The target is a DUF2267 domain-containing protein from Micromonosporaceae. Its site consisted mostly of helices and neighbouring loops, and the binder was a nanobody (VHH).

Target sequence: MGEHAKSRPVHEASITPAVRGREPVEAGRLDGVDDRTFAALVAEQAGLAKEEALDLIRATLEQLGGQLSGGESRELALDLPIELAGHVTQHDGQAHPEPLRNFTRHLRERTGLNQDEVTRGLRVVLATLSGLPDSARVQHALGQLPAEYRELARTGA

Starting nanobody: QWQLVESGGGLVQAGGSLRLSCTASGFTISEYNTAWYRQTAGNEREWVAFIFVLGLIIYAKSVKGRFTISRDNAKNTVYLQMNSLKPEDTAVYYCATQELTESGEYSWHWGQGTPVTVSS

In silico complex, binder last:
């Protein structure tokens, strides 16, 4: 009978989280994952053209950032690869989470993709983001949205 | 019951290569995101490479271009091919899987580790 390890790799990294005034402009801690690599995955798994997948990734991150509180959008960006983090909308406002149905409708409007394409692509995006190393803030951010977002990410894993 | 066993570690000179293996028993490794981590003396474990169920592969900046993660589903095994090894790659290397639970949290399962020493 094995025990599943419950702790994530400990990268309370280097300069500790207790140093809260440090470099607020730095985003993304996961060098090595870029837009092109992520777009290729989404394109393959969702049956999209590469440019369509890239548009969907960007639109998804922008919308997530806009729906989270400003603090959570900043936190989310800190756990993402630097190129992906740049797409997360930053603001100082309150959270305005929407039902997943509204989220996918906005994605369709922004990308021109149909509902099935958006759903397949969004599933891949959310599942992959939540599994990235040192991505506890991604999981926390998804926890602030309706449960259907986490359920979509789970089924895409 | 669920086990991950790493092997393939050892002593190698700088510039050399090693291939680490991580074999799963009690579960199907391809159903889980799988990663290699490493730990140097006095430091916390750090991730090295991930292979996702959906096929994404990512590397830590310090190893990109030198290390390759791969999976052989028939052998229920994930590999780490380490080329152009440097003394700073000296560490105990751990295999780990993550499972996204129904609550949305990840559950981790770790192997025992395999030591790698890279001499100058």
């Amino acid at each position: 009978m094995g025990e599943h390890a419950k702790s994530r790799p400990v990268h309370e990294a280097s300069i500790t989280p207790a140093v809260r005034g440090r470099e607020p402009v730095e985003a993304g801690r996961l060098d090595g994952v870029d837009d092109r690599t992520f777009a290729a995955l989404v394109a393959e798994q969702a049956g999209l053209a590469k440019e369509e997948a890239l548009d969907l990734i960007r639109a998804t991150l922008e919308q997530l950032g806009g729906q989270l509180s400003g603090g959570e959008s900043r936190e989310l960006a800190l756990d993402l690869p630097i190129e992906l983090a740049g797409h997360v909308t930053q603001h100082d406002g309150q959270a305005h989470p929407e039902p997943l149905r509204n989220f996918t409708r906005h994605l369709r409007e922004r990308t021109g993709l149909n509902q099935d394409e958006v759903t397949r692509g969004l599933r891949v995006v959310l599942a992959t983001l939540s599994g990235l190393p040192d991505s506890a803030r991604v999981q926390h951010a998804l926890g602030q949205l309706p449960a259907e977002y986490r359920e979509l990410a789970r089924t895409g894993a | 019951q669920w086990q991950l066993v790493e092997s393939g570690g050892g002593l190698v000179q700088a510039g050399g290569s090693l291939r680490l293996s991580c074999t799963a028993s009690g579960f199907t490794i391809s159903e889980y995101n799988t990663a290699w981590y490493r730990q140097t003396a006095g430091n916390e474990r750090e991730w090295v490479a991930f292979i996702f169920v959906l096929g994404l592969i990512i590397y830590a900046k310090s190893v990109k271009g030198r290390f390759t993660i791969s999976r052989d589903n028939a052998k229920n095994t994930v590999y780490l091919q380490m080329n152009s090894l440097k003394p700073e790659d000296t560490a105990v290397y751990y295999c780990a899987t993550q499972e996204l639970t129904e609550s949305g949290e990840y559950s981790w399962h770790w192997g025992q580790g395999t030591p790698v020493t890279v001499s100058s």

All structures and binding effects here were predicted by computer, not measured at the bench. Numbering is sequential along each chain, not an antibody scheme. Mutations were always in the binder, each trial building on the best design so far, called the reference.

Initially, CDR2 and nearby framework residues covered target side chains including Leu30, Val33, Leu41 and Pro133, while Tyr106 in CDR3 lay against target Ser130, Gly131 and Gln139.

## Trial 1: p.Gly104Phe

Gly104 in CDR3 only grazed target Gln139. Relative to the starting design, p.Gly104Phe made the predicted interaction much stronger, and the variant became the reference. The ring nestled among target Leu126, Ser130, Gln139, Leu142, Tyr149, Arg150 and Ala153, and in the shifted pose binder Tyr106 gained a hydrogen bond to the backbone of target Ala127. Burying a large nonpolar group where glycine offered none probably explained the gain.

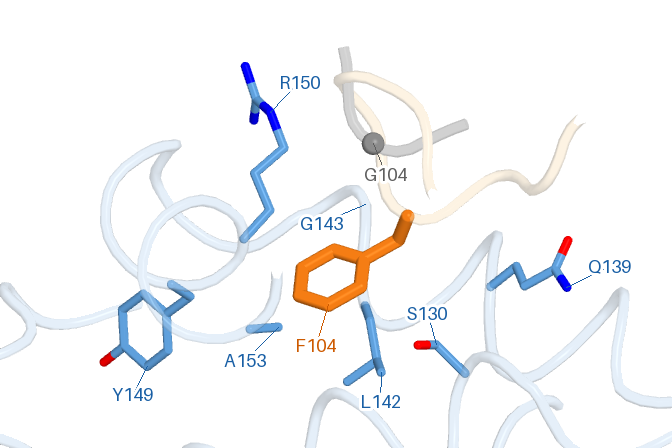
Position 104 with p.Gly104Phe (old residue gray, new orange) and target residues in blue, including Leu142, Tyr149 and Arg150. Each close-up shows one of several predicted models, with close polar atoms joined by dashes; the text goes by what most predictions agree on, which may be fewer bonds.

## Trial 2: p.Phe104Thr

Threonine replaced the ring lying against target Leu126, Leu142 and Tyr149. The effect of p.Phe104Thr was to reduce predicted binding sharply, so phenylalanine stayed. Thr104 merely brushed target Gln139 and was probably too short and polar to fill that space.

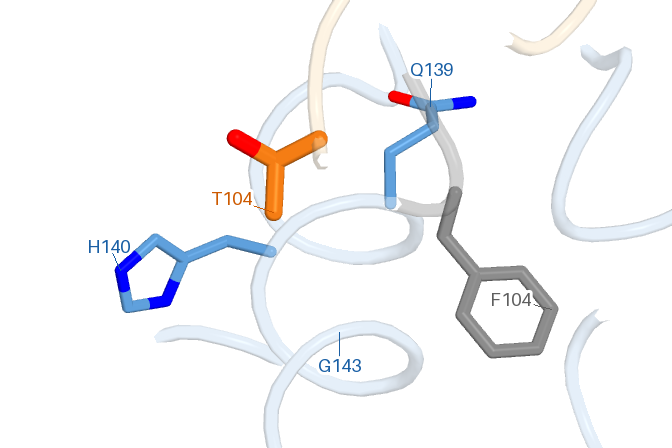
The p.Phe104Thr mutation with target Gln139, His140 and Gly143, the old binder overlaid on the new pose.

## Trial 3: p.Trp108Tyr

Trp108 in CDR3 had no consistent target partner in the reference. With p.Trp108Tyr, the modelled binder held the target about as firmly, and the reference stood. Tyrosine reached target Ile15, but other contacts slipped, including binder Leu56 against target Leu41, perhaps cancelling any benefit.

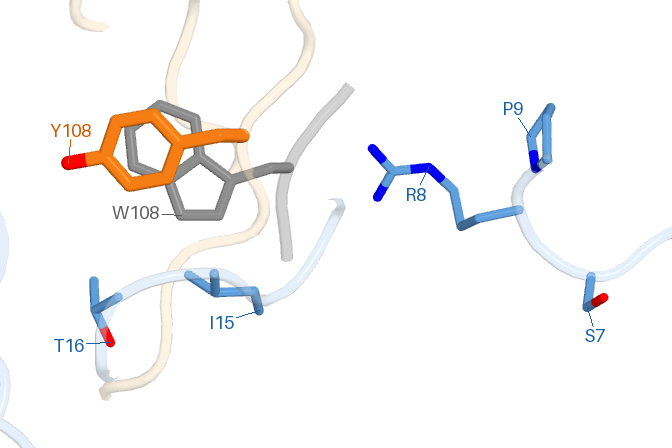
The p.Trp108Tyr mutation with target residues including Arg8 and Ile15.

## Trial 4: p.Ser103Gly

Ser103 in CDR3 skimmed target Gln139, Gly143 and Arg150. Predicted affinity improved with p.Ser103Gly, which was carried forward. Glycine itself made little contact, but binder Leu100 now rested on target Arg150, while binder Glu102 lost its backbone hydrogen bond to that arginine. Glycine's flexibility may have let the loop settle better around Phe104.

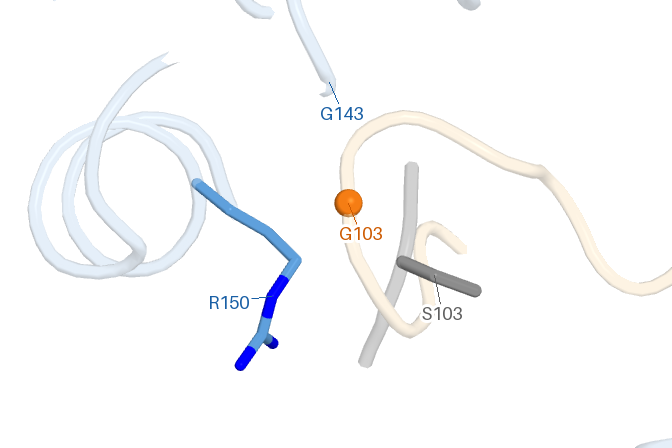
The p.Ser103Gly mutation with target Gly143 and Arg150.

## Trial 5: p.Glu102Asp

Glu102 in CDR3 now made only glancing contact with target Arg150. The p.Glu102Asp variant was predicted to bind about equally and was not kept. Aspartate formed a salt bridge with that arginine, but such pairs often barely repay the cost of shedding water, which may have applied here.

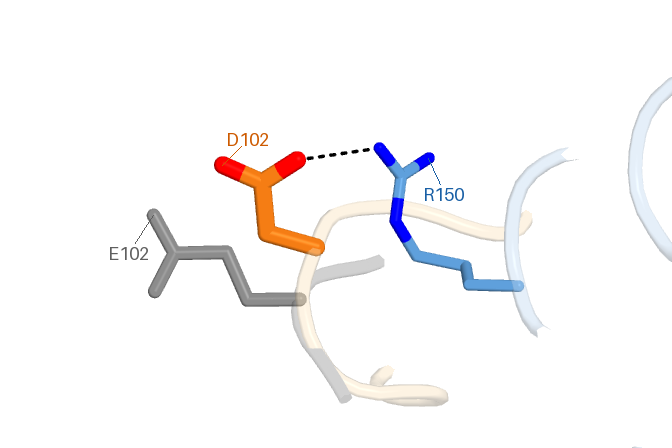
The p.Glu102Asp mutation with target Arg150.

## Trial 6: p.Phe52Tyr/p.Phe104Leu

Phe52 in CDR2 lay on target Thr128, Gly131 and Leu132, while Phe104 occupied its pocket by target Leu126 and Leu142. With both mutations made, the binder was expected to bind worse, and neither was kept.

In a different pose, Tyr52 hydrogen-bonded to the backbone of target Gly131. Leu104 touched target Leu126, Ala127, Arg150 and Ala153 and made a backbone hydrogen bond to Ser130, but no longer reached Leu142 or Tyr149. Poorer pocket filling was plausible, though either mutation could have been responsible.

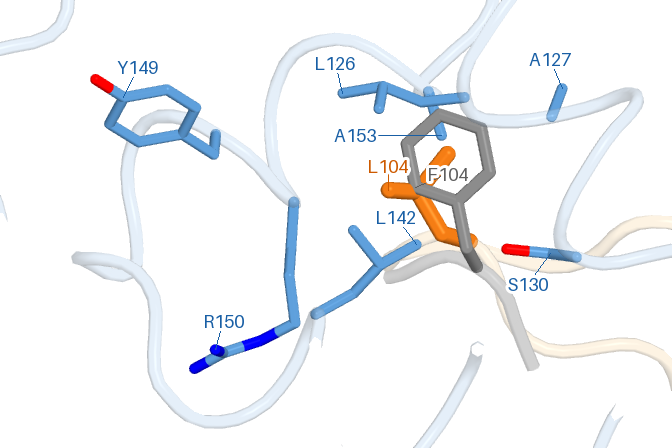
The p.Phe104Leu mutation with target residues including Leu126, Leu142 and Tyr149, the old binder overlaid on the new pose.

## Trial 7: p.Glu31Asp

Glu31 in CDR1 just reached target Thr155. Relative to the reference, p.Glu31Asp made the computed interaction neither noticeably stronger nor weaker, and it was dropped. The shorter acid found no lasting partner, suggesting that the original contact mattered little.

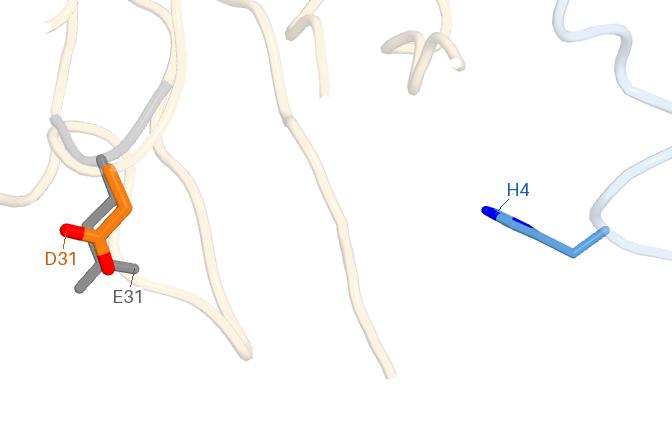
The p.Glu31Asp mutation with target His4.

## Trial 8: p.Tyr32Val

Tyr32 in CDR1 lacked a stable target contact. What p.Tyr32Val did to predicted binding was essentially nothing, so tyrosine remained. Valine was equally unengaged, and binder Leu100 came off target Arg150, which suggested that this contact was dispensable.

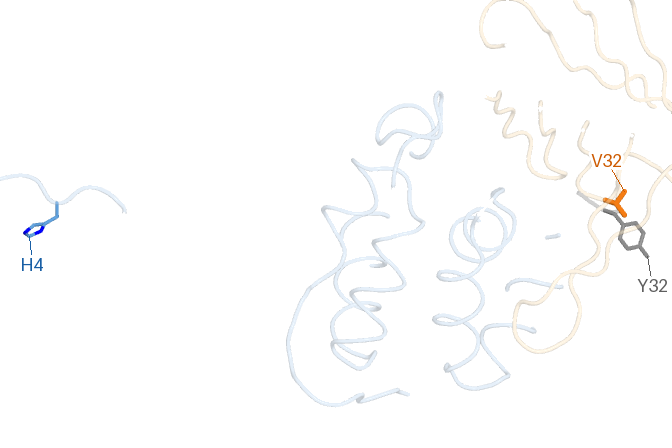
The p.Tyr32Val mutation with target His4.

## Trial 9: p.Trp108Tyr

This mutation recurred on the Gly103 reference, where Trp108 lightly touched target Ser7. With p.Trp108Tyr, the binder was predicted to hold on about as firmly, leaving the reference unchanged. Tyrosine made no persistent contact, and binder Leu100 left target Ala153. Either aromatic seemed acceptable at this peripheral position.

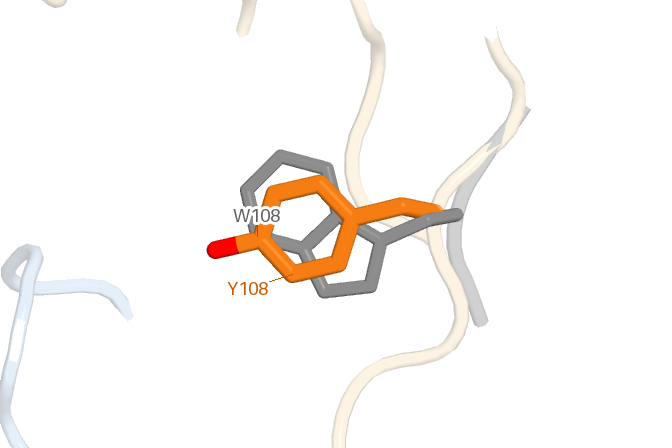
The p.Trp108Tyr mutation, the old binder overlaid on the new pose, with no target residue near enough to draw.

## Trial 10: p.Ser107Trp/p.Trp108Asp

In CDR3, Ser107 brushed target Lys6, and Trp108 brushed target Ser7. Predicted affinity worsened greatly with the pair, which was discarded. The binder could not be placed reliably, so no contacts explained the loss. Added bulk at 107 or an acid replacing the aromatic at 108 might have disturbed the loop.

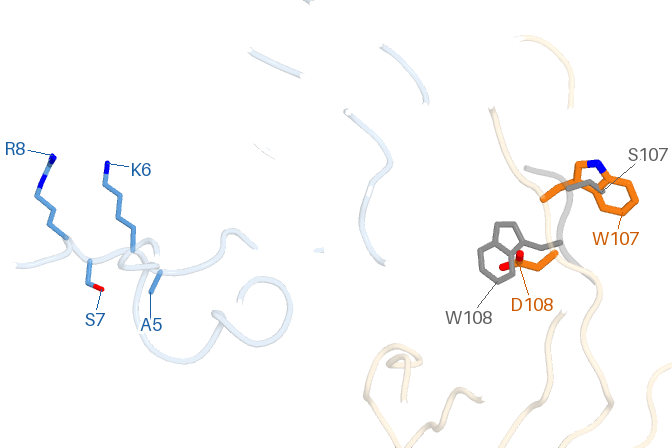
The p.Ser107Trp/p.Trp108Asp mutations with target Ala5, Lys6, Ser7 and Arg8.

## Trial 11: p.Ser107Lys/p.Trp108Tyr

The same binder residues, at the fringe of target Lys6 and Ser7, became lysine and tyrosine. This variant bound about equally in the prediction and was not adopted. Lys107 had no regular partner, and Tyr108 grazed target Ile15. These positions apparently tolerated some change while contributing little directly.

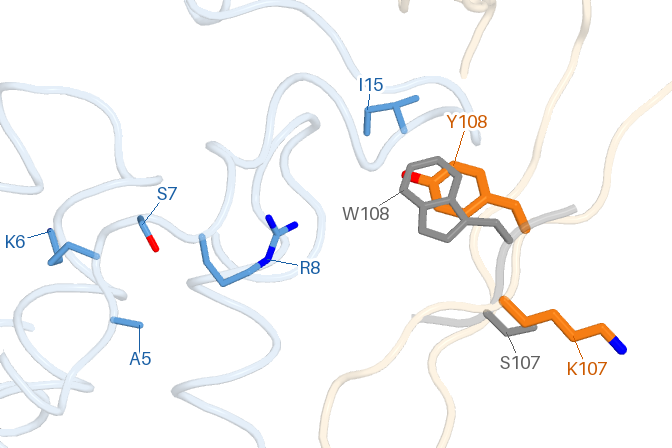
The p.Ser107Lys/p.Trp108Tyr mutations with target residues including Lys6, Ser7 and Ile15.

## Trial 12: p.Glu99Tyr

Glu99 in CDR3 had no sustained contact with the target. Once p.Glu99Tyr was made, the binder was expected to bind worse, so glutamate stayed. Tyrosine found no partner either. Binder Ile58 gained contact with target Gly32, but binder Tyr106 lost a hydrogen bond to target Ser130, and binder Leu100 left target Arg150. The effect was probably indirect, through loop shape.

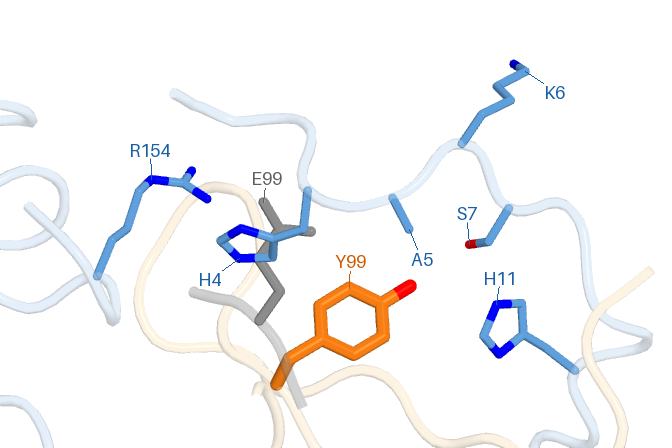
The p.Glu99Tyr mutation with target residues including His4, His11 and Arg154.

## Trial 13: p.Phe52His/p.Glu105Arg

Phe52 covered target Thr128, Gly131 and Leu132, while Glu105 in CDR3 skimmed target Gln139. Relative to the reference, the pair made the predicted interaction stronger, and both were carried forward.

His52 lay against target Leu41, whereas Arg105 still only skimmed target Gln139. Binder Phe50 gained target Gly131, and binder Leu54 gained target Leu41 and Glu44 while losing its Val124 contact and backbone hydrogen bond to Gln45. Reseating CDR2 may have helped, as may the charge reversal, but neither mutation was tested alone.

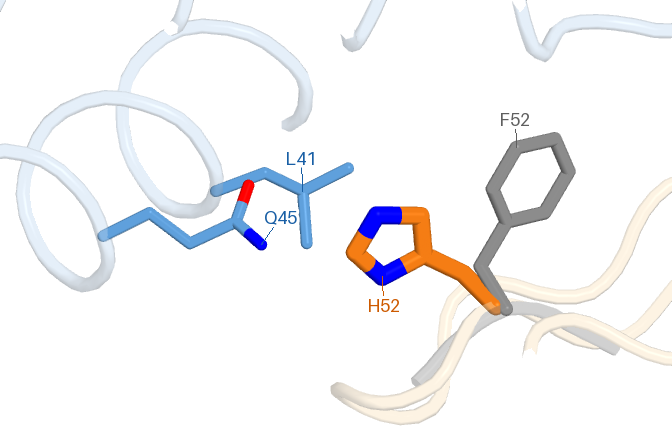
The p.Phe52His mutation with target Leu41 and Gln45, the old binder overlaid on the new pose.

## Trial 14: p.Phe104Gly

Phe104 now sat among target Arg123, Leu126, Ala127, Leu142, Arg150, Leu152 and Ala153, with a backbone hydrogen bond to Gln139. The effect of p.Phe104Gly was a large reduction in modelled binding, and it was rejected. The binder adopted another pose, with glycine scarcely reaching target Gln139 and Arg150. The intervening gains apparently could not substitute for the buried ring.

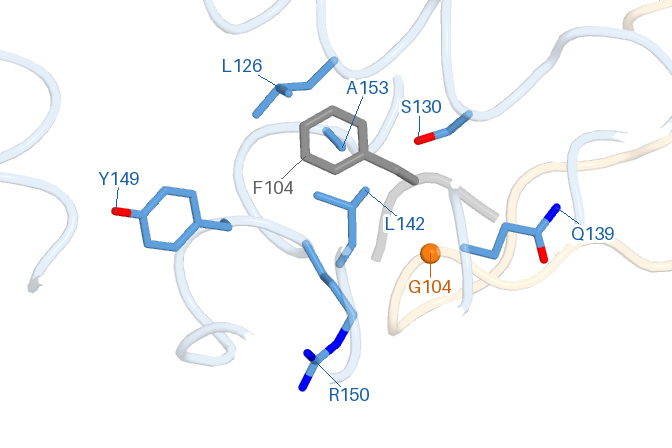
The p.Phe104Gly mutation with target residues including Leu126, Leu142 and Arg150.

## Trial 15: p.Leu56Ile

Leu56 in CDR2 rested against target Val33 and Leu41. With p.Leu56Ile, the binder held the target far less firmly in the prediction, so leucine stayed. Isoleucine kept target Leu41 but exchanged Val33 for Thr37, and binder Gly103 lost a backbone hydrogen bond to target Gln139. Branching closer to the backbone may have nudged the whole binder out of register.

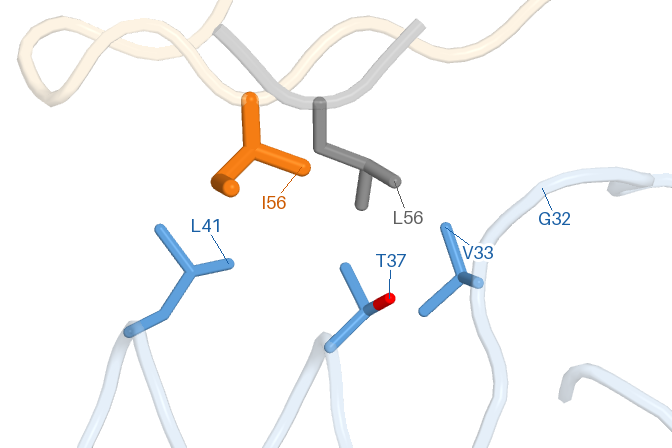
The p.Leu56Ile mutation with target Gly32, Val33, Thr37 and Leu41.

## The resulting design

The best design came from trial 13 and carried p.Phe52His/p.Ser103Gly/p.Gly104Phe/p.Glu105Arg. It was predicted to bind far better than the start, with a confidently modelled interface.

Final nanobody: QWQLVESGGGLVQAGGSLRLSCTASGFTISEYNTAWYRQTAGNEREWVAFIHVLGLIIYAKSVKGRFTISRDNAKNTVYLQMNSLKPEDTAVYYCATQELTEGFRYSWHWGQGTPVTVSS

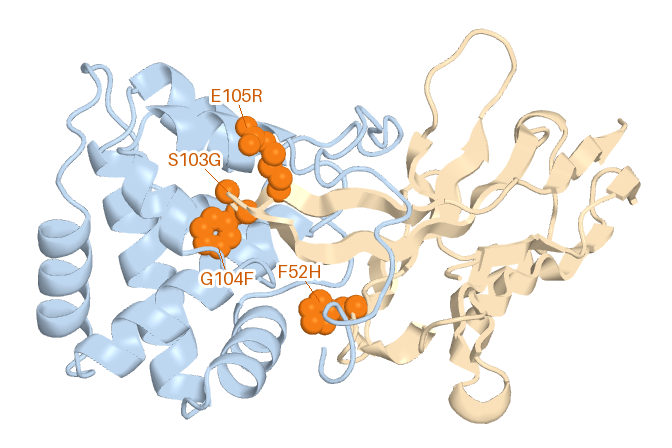
The whole final complex, with the target pale blue, the binder pale orange and side chains differing from the start as orange spheres.

Above all, the predictions favored a large hydrophobic ring at binder position 104, where phenylalanine filled the pocket by target Leu126, Leu142 and Ala153. They also favored flexible glycine at 103, leucine at 56 against target Val33 and Leu41, and His52 with Arg105 as a pair.

Other binder residues supported the interface but were never varied. Trp47, Phe50, Leu54 and Ile58 supplied nonpolar packing, Gln98 and Tyr106 hydrogen-bonded to the target backbone, and Lys61 and Lys64 paired with target Glu26 and Asp31, respectively.

The predictions argued against glycine or threonine at 104, isoleucine at 56, tyrosine at 99, and the combinations Tyr52 with Leu104 and Trp107 with Asp108. The CDR1 changes and the extra salt bridge at 102 brought no computed gain, so the modelled target mainly rewarded well-fitted hydrophobic side chains and loops able to seat them.